The binder, a nanobody of 118 residues, covered a patch on the DNA polymerase III beta subunit of Enterobacteriaceae. That patch took in a short helix bearing arginines, the loops around it, and a neighbouring recess lined partly by nonpolar side chains. Every structure here came from a calculation, and any effect on binding is likewise predicted rather than measured.

Target sequence: MITVKRAEYLSALTCAGVKDVRYYINGIFFDSEGFIVATDGHRLFCGKATTEGESVIINVKAKPPAKFDHVIINTERHSATFIDDKAQEVLTSPIEIIDGRFPDWRRVSHFKPGKVEAIGIHMPYLADAAKCSKYFDKKANGVLEMQDSASATRFRLGQDAYMLIMPVRM

Starting binder sequence: QVQLVESGGGLVQAGGSLRLSCAASGSSISSYGMGWYRQAPGKERELVAAIQRTGSNTYYADSVKGRFTISRDNAKNTVYLQMNSLKPEDTAVYYCAAYVPLPFEDYWGQGTQVTVSS

Predicted complex (target, then binder):
């Protein structure tokens, strides 16, 4: 059983691969140590989730409903159930468990802040970071941490989540 | 495409030290993050240490923290793993990898055997 809050789930969906030839990034990774991770190879979301058992890559077939509080994923029954803030089931979807090896996302988890005069950013990814920040806080204030002009930026989301965005070359 | 060749493995007594080298050709390692992985018999390959392309930002697995040090010399196109206070549990084939942090593309060497006797 996996449980993940709306903000983390929607943020992971924003960052997941779409029809990538690297099929194992076209889903959401749930880490055995309680993380939800997704990447399309240019940006990466990492947040907290309640996990049980082994790490797994999951594709939820249905689009998320407009309103929900959290998602419960049952890997034994191959289903994902969206739950509202009154503990009512809103939608149940089949899932796919993707048989592949998710990238070693932890090797980029160490972050050393540094000074940089300018950094190139693909503006749609920054727009997505702004969209995701609204899932955590209506004011959408965020902390952007930089390393150097060639290393990922880290956009903090809520207390424990973040999005990495790779810079573009200038 | 970058080509990677590891060296410096061998047999060493527990408590000893080894320095692994990974020589790169075909491309400059300045374009890549670099990592060391190991695989013991019957176990899955695990990440041991990594260093980002531009600096001293490093990662170490908990099992090697304080004993192992990754470094890079971009001018010599080489990455190193200094292994101190070696334990029998460190016995494995050690692989060098070059990676792009995103999109997580990896290029691998052939590996070098490290054997730590008790």
């Amino acid at each position: 059983m996996i449980t993940v809050k709306r903000a983390e789930y929607l943020s992971a969906l924003t960052c997941a691969g779409v029809k990538d030839v690297r099929y194992y990034i076209n889903g959401i990774f749930f880490d055995s140590e309680g993380f939800i991770v997704a990447t399309d190879g240019h940006r990466l979301f990492c947040g907290k989730a309640t996990t049980e058992g082994e790490s797994v890559i999951i594709n939820v077939k249905a689009k998320p409903p407009a309103k929900f509080d959290h998602v419960i994923i049952n890997t034994e029954r191959h289903s994902a159930t969206f739950i509202d803030d009154k503990a009512q089931e809103v939608l149940t979807s089949p899932i796919e468990i993707i048989d592949g090896r998710f990238p070693d996302w932890r090797r980029v988890s160490h972050f050393k802040p540094g000074k940089v005069e300018a950094i190139g950013i693909h503006m749609p990814y920054l727009a997505d970071a702004a969209k995701c920040s609204k899932y955590f806080d209506k004011k959408a204030n965020g902390v952007l941490e930089m390393q150097d002009s060639a290393s990922a930026t880290r956009f903090r989301l809520g207390q424990d989540a973040y999005m990495l965005i790779m810079p573009v070359r200038m | 495409q970058v080509q990677l060749v590891e060296s410096g493995g061998g047999l060493v007594q527990a408590g000893g030290s080894l320095r692994l080298s990974c020589a790169a050709s075909g491309s400059s390692i300045s374009s890549y993050g670099m990592g060391w992985y190991r695989q013991a018999p019957g176990k899955e390959r695990e990440l041991v240490a990594a260093i980002q392309r531009t600096g001293s930002n490093t990662y170490y697995a908990d099992s090697v923290k304080g004993r192992f040090t990754i470094s890079r010399d971009n001018a010599k196109n080489t990455v190193y793993l200094q292994m101190n206070s070696l334990k029998p549990e460190d016995t494995a084939v050690y692989y060098c990898a070059a990676y792009v942090p995103l999109p997580f593309e990896d290029y691998w060497g052939q590996g070098t055997q490290v054997t730590v006797s008790s």

Residues are numbered sequentially along each chain, not by an antibody scheme. The starting binder served as the initial working design, and each variant was made from the working design of the moment and compared with it.

The first variant changed Y to R at position 99, in the binder's CDR3, and was predicted to bind much more weakly. The tyrosine had rested against the target's R107, an arrangement in which an aromatic face can accommodate a positively charged guanidinium group. Arginine would bring a second positive charge to that spot, so repulsion was a plausible cause. The variant could not be placed reliably on the target, leaving its actual contacts unknown.

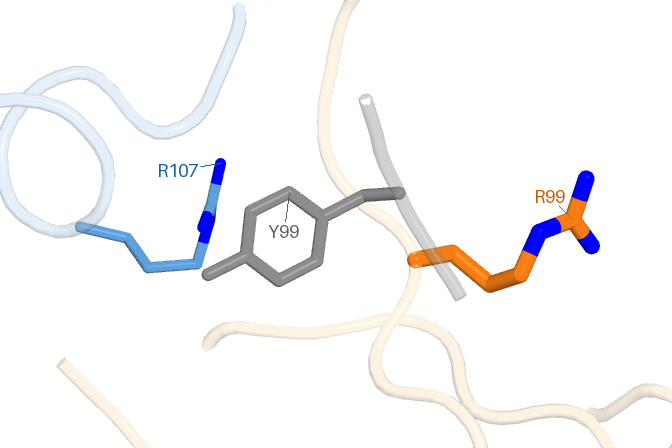
The Y to R mutation at binder position 99 beside target R107, with the old side chain in gray, the new one in orange and target residues in blue. These views use one predicted model apiece and draw its polar contacts as dashes; only those that persist from model to model count as bonds in the text.

With Y to L at position 99, predicted affinity was far lower. Leucine is uncharged and hydrophobic, but it has neither a flat ring nor a hydroxyl to offer the target's R107. No dependable model of the complex emerged. The outcome suggested that charge repulsion was not the only way to spoil this contact.

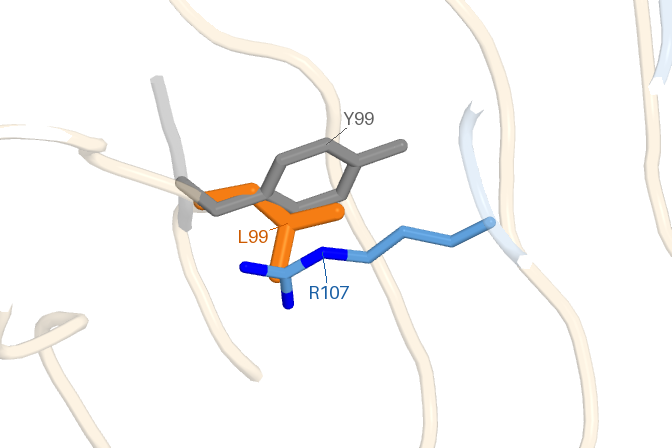
The Y to L mutation at binder position 99 near target R107, with the variant laid onto the earlier design's pose.

Changing Y to T at position 99 was expected to hurt. Threonine keeps a hydroxyl, but on a short, branched side chain that probably could not cover the target's R107 as the ring had. The predicted loss was milder than with arginine or leucine, although the binding geometry was again too uncertain to show why.

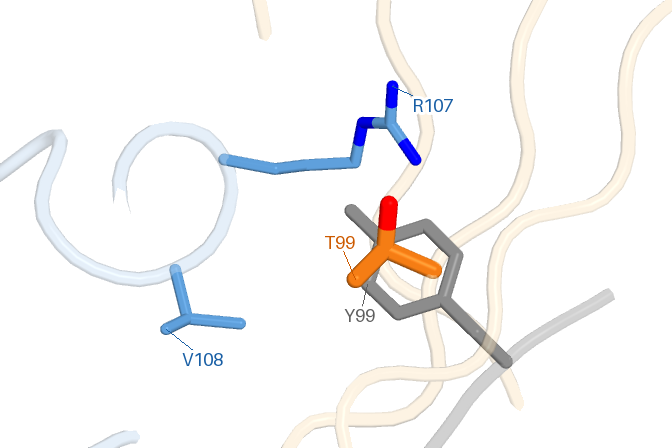
The Y to T mutation at binder position 99, shown with target R107 and V108.

A variant carrying Y to M at position 99 was predicted to bind far more weakly. Methionine is long and flexible enough to adapt to many nonpolar sites, yet it yielded no trustworthy arrangement against the target. Taken together, the substitutions implied that something particular to tyrosine, perhaps its broad ring against the target's R107, mattered more than length or hydrophobicity. The working design kept Y99.

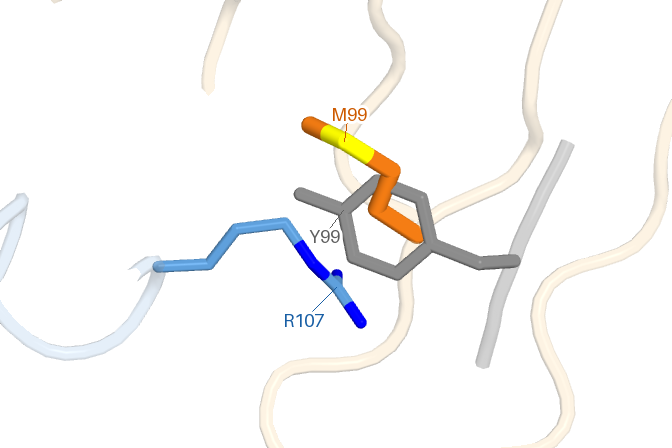
The Y to M mutation at binder position 99 next to target R107.

In CDR2, A to D at position 50 gave a lower predicted affinity. The alanine had only grazed the target's R107. An aspartate might in principle pair with that arginine, but the variant had no well-defined binding mode in which to see such a pair. One possibility was that the site left too little room for a larger side chain, especially one that must shed water to fit. Alanine stayed.

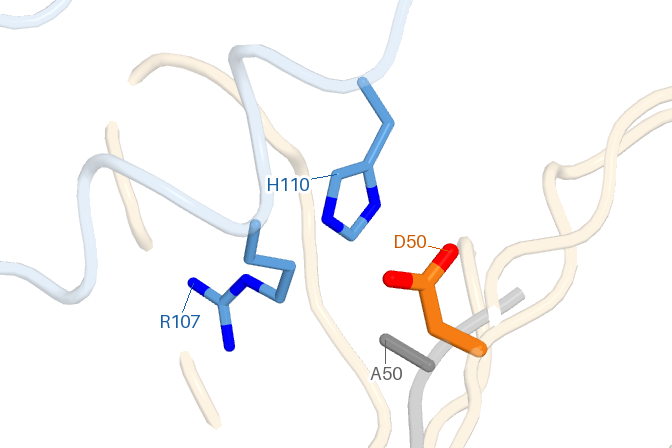
The A to D mutation at binder position 50, with target R107 and H110.

Two CDR3 mutations came together, Y to F at position 99 and L to P at position 102, and the pair was expected to hurt badly. The binder's Y99 had lain against the target's R107, while its L102 had reached into the recess formed by target G41, H42, R43, L44 and M166. Phenylalanine keeps the ring but drops the hydroxyl, and proline shortens the side chain's reach and constrains the backbone. With no reliable complex and neither mutation tried alone, the blame could not be divided, and both were discarded.

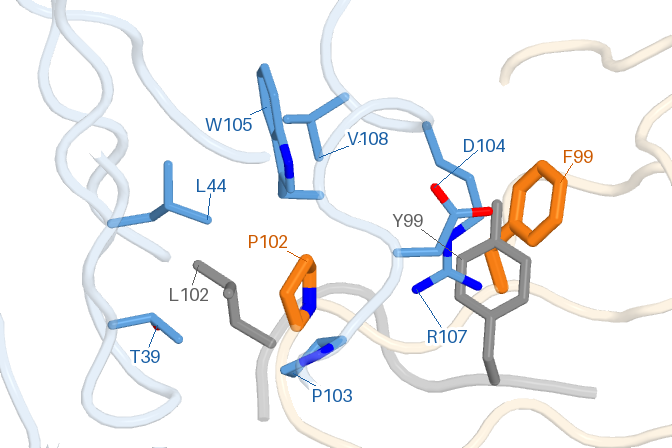
The Y to F mutation at binder position 99 and L to P at position 102, with target residues including T39, L44, R107 and V108.

Predicted affinity fell sharply with D to P at position 106, near the end of CDR3. The aspartate had formed a salt bridge with the target's R107. Proline cannot supply that negative charge, and it also removes a backbone NH and restricts the shape of the loop. Either effect could have contributed, since the modelling did not settle on a bound position. D106 was retained in the binder.

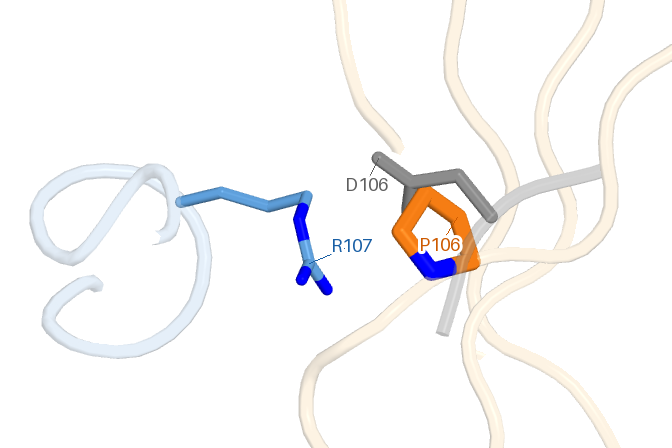
The D to P mutation at binder position 106 beside target R107.

The variant with N to S at position 57, in CDR2, was predicted to bind more tightly. Asparagine had made hydrogen bonds to the target's H110 backbone and to Q147, and had leaned on K112. Serine instead hydrogen-bonded to target H110 and to the backbone of F111, and it also nestled against F111. Nearby, the binder's Q52 took over the bond to Q147, and its R53 gained a salt bridge with target D148. The shorter polar side chain may have let CDR2 sit more snugly on this edge of the site. This variant became the working design.

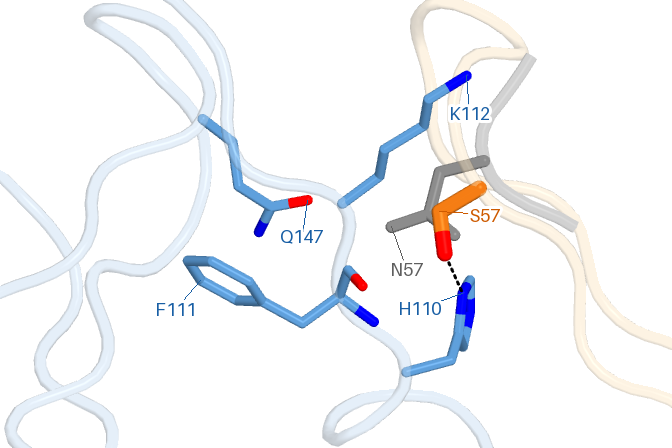
The N to S mutation at binder position 57, with target H110, F111, K112 and Q147.

Combining T to N at position 58 in CDR2 with F to M at position 104 in CDR3 lowered the predicted affinity. At position 58, both residues merely brushed the target's H110. At position 104, phenylalanine had touched target T39, G41, P103 and V108, whereas methionine kept only T39 and P103. The loss of the ring's broad nonpolar surface was the likelier explanation, although the pairing prevented a firm assignment. Neither mutation was kept.

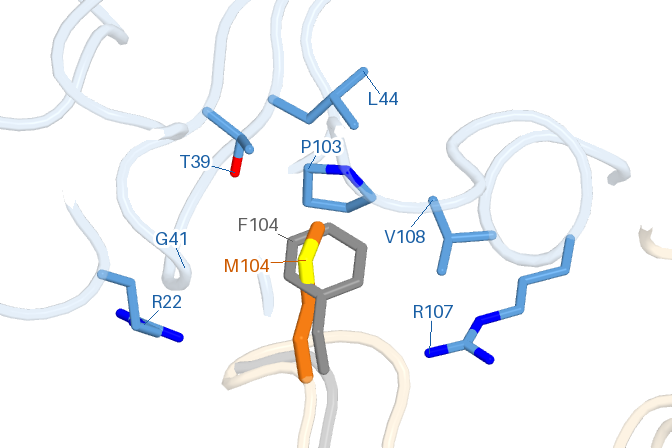
The F to M mutation at binder position 104, with target residues including T39, G41, P103 and V108.

S to Y at position 57, made along with Y to I at position 99, was predicted to weaken binding greatly. In the working design, S57 hydrogen-bonded to the target's H110 and F111, and Y99 both lay against R107 and bonded to its backbone. A bulky tyrosine might have crowded the space the serine occupied, while isoleucine removed the ring and hydroxyl at position 99. The earlier results at 99 made that mutation a suspect, but no credible bound structure or single mutant separated the two. The working design was unchanged.

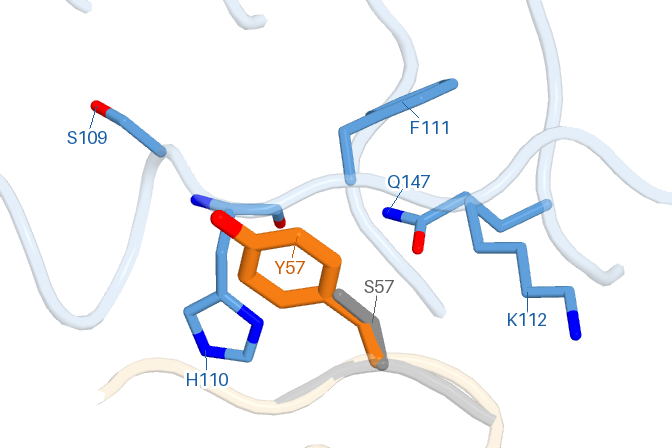
The S to Y mutation at binder position 57 near target H110, F111 and K112, with the variant laid onto the earlier design's pose.

Replacing P with F at position 101, in CDR3, raised the predicted affinity. Proline had rested only on the target's V108. Phenylalanine kept that contact and extended into the recess, meeting target G41, H42, R43, L44, L164 and M166, while its backbone hydrogen-bonded to R107. The binder's L102 gave up G41, H42 and R43, so the recess had in effect changed occupants. A large, flat hydrophobic group appeared to fill it better. In the framework, binder E44 gained a salt bridge with target R101, though binder D62 came close to the similarly charged target E33. The mutation was carried forward.

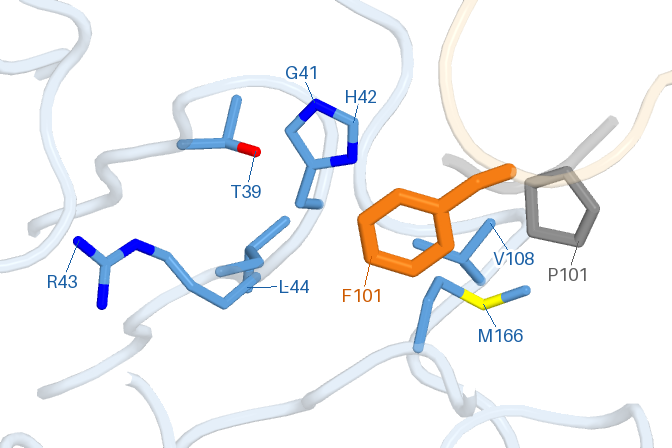
The P to F mutation at binder position 101, with target residues including G41, H42, R43, L44, V108 and M166.

Another CDR3 pair, P to N at position 103 and E to D at position 105, was expected to help. The binder's proline had sat against the target's own P103, whereas asparagine only skimmed target R22, G41 and R107. Position 105 had no lasting contact before or after, so the direct contacts did not explain the gain. Elsewhere, binder L47 picked up target R106, Q52 met H110 and F101 reached A152, while the hydrogen bonds from Q52 to Q147 and from S57 to the F111 backbone were lost. A shift in loop shape may have reseated the binder, but neither mutation could be credited alone. Both entered the working design.

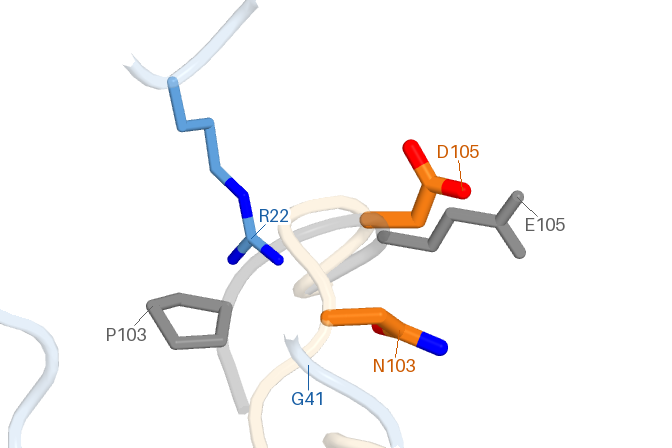
The P to N mutation at binder position 103 and E to D at position 105, with target R22 and G41 and the old binder laid onto the new pose.

On this background, F back to P at position 101 was predicted to bind more weakly. Proline touched only the target's V108 and M166, giving up the rest of the recess and the backbone hydrogen bond to R107. The binder's L102 returned to target G41 and H42 but left T39, and the contacts of binder L47 with R106 and Q52 with H110 disappeared. Leucine apparently could not make up for the missing ring. The reversal supported the value of F101 in a second setting, and phenylalanine stayed.

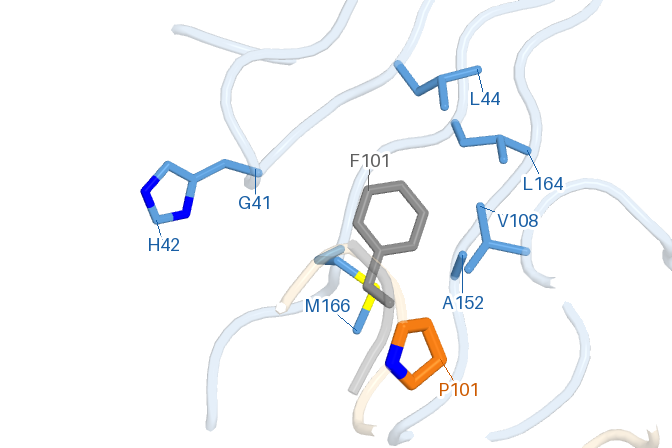
The F to P mutation at binder position 101, with target G41, H42, L44, V108, A152, L164 and M166.

Changing S to T at position 28, in CDR1, left predicted affinity about the same. Neither residue made a persistent contact with the target, so the extra methyl group presumably had nothing to engage or obstruct. The working design kept serine.

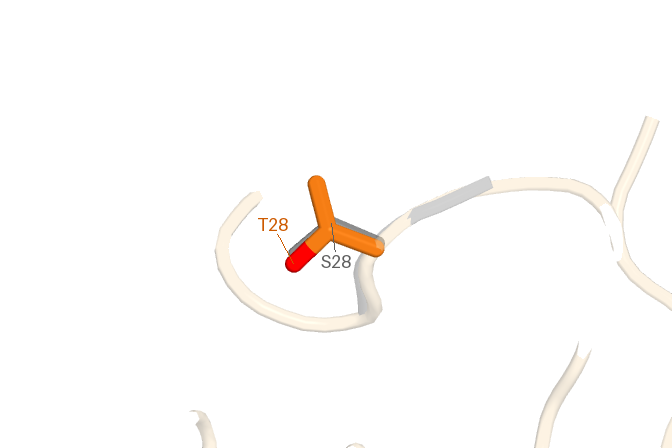
The S to T mutation at binder position 28, with no target residue close enough to be drawn.

For A to H at position 50, the prediction was much weaker binding. Alanine by now sat directly against the target's R107. Histidine touched both R107 and H110 and formed hydrogen bonds to the R107 backbone and to H110, and binder S56 gained a backbone bond to K112. However, the framework lost the hydrogen bond from Y37 to target R107, the salt bridge from E44 to target R101, and the contact of L47 with target R106. The larger side chain seemed to gain local contacts by displacing the neighbouring framework. Like the aspartate result, this pointed to a tight space suited to alanine, which was retained.

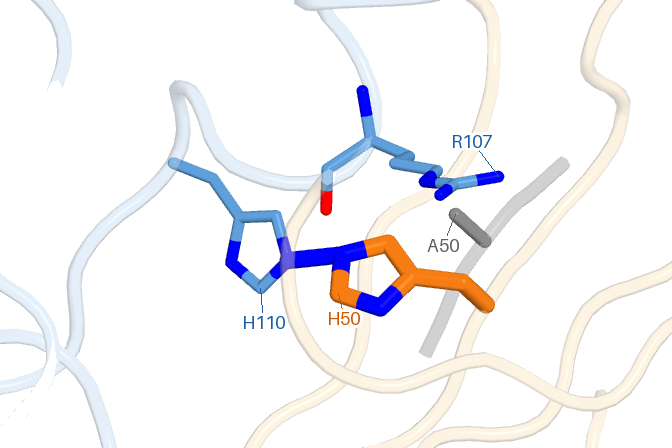
The A to H mutation at binder position 50, with target R107 and H110.

T to V at position 58 made no appreciable difference to predicted binding. Valine has nearly the shape of threonine, with a methyl in place of the hydroxyl, and each made only glancing contact with the target's H110. The hydroxyl therefore seemed to contribute little, and the mutation was not adopted.

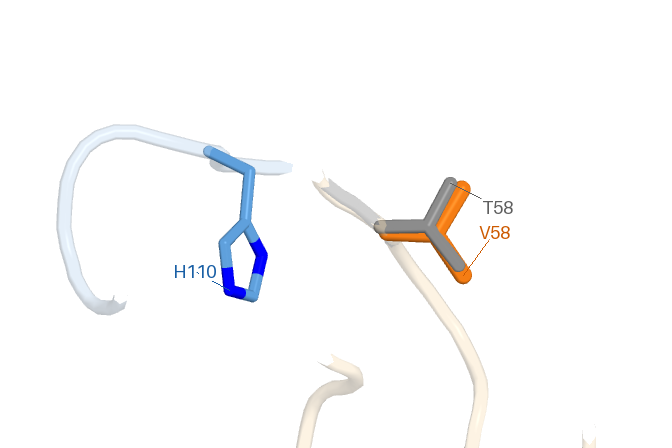
The T to V mutation at binder position 58 near target H110.

The best design overall carried N to S at position 57, P to F at 101, P to N at 103 and E to D at 105. It was predicted to bind much more tightly than the starting binder, and its interface was modelled with confidence.

Final binder sequence: QVQLVESGGGLVQAGGSLRLSCAASGSSISSYGMGWYRQAPGKERELVAAIQRTGSSTYYADSVKGRFTISRDNAKNTVYLQMNSLKPEDTAVYYCAAYVFLNFDDYWGQGTQVTVSS

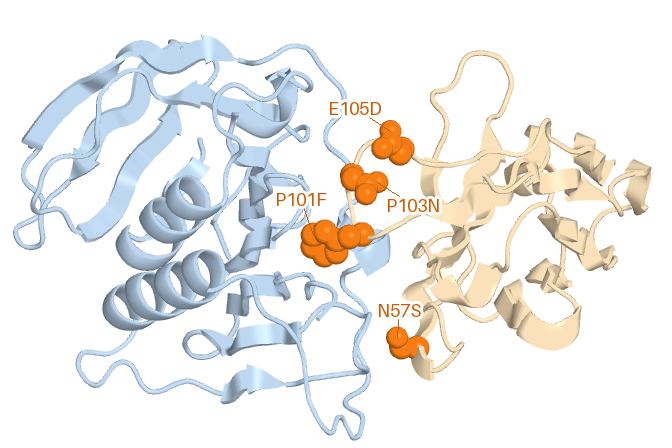
The whole final complex, with the target in pale blue, the binder in pale orange and the side chains that differ from the start as orange spheres.

For this target, the predictions favored a binder built around the target's R107 and the recess beside it. Around R107, they favored tyrosine at binder position 99, aspartate at 106 for the salt bridge, and a small alanine at 50, with framework Y37 and L47 lying against the same helix. In the recess bounded by target G41 to L44, V108, L164 and M166, they favored a large aromatic side chain at binder position 101, with L102 covering nearby T39, P103 and W105. Along target H110 and F111, they favored a small hydrogen-bonding residue at binder position 57, accompanied by a salt bridge from binder R53 to target D148. N103 and D105 in the binder were supported only as a pair, and keeping F104 only by a double mutant. Conservative changes at 28 and 58 were immaterial. The predictions argued against nonaromatic replacements at 99, proline at 101 or 106, and larger or charged side chains at 50, where even new hydrogen bonds did not offset the contacts lost around them.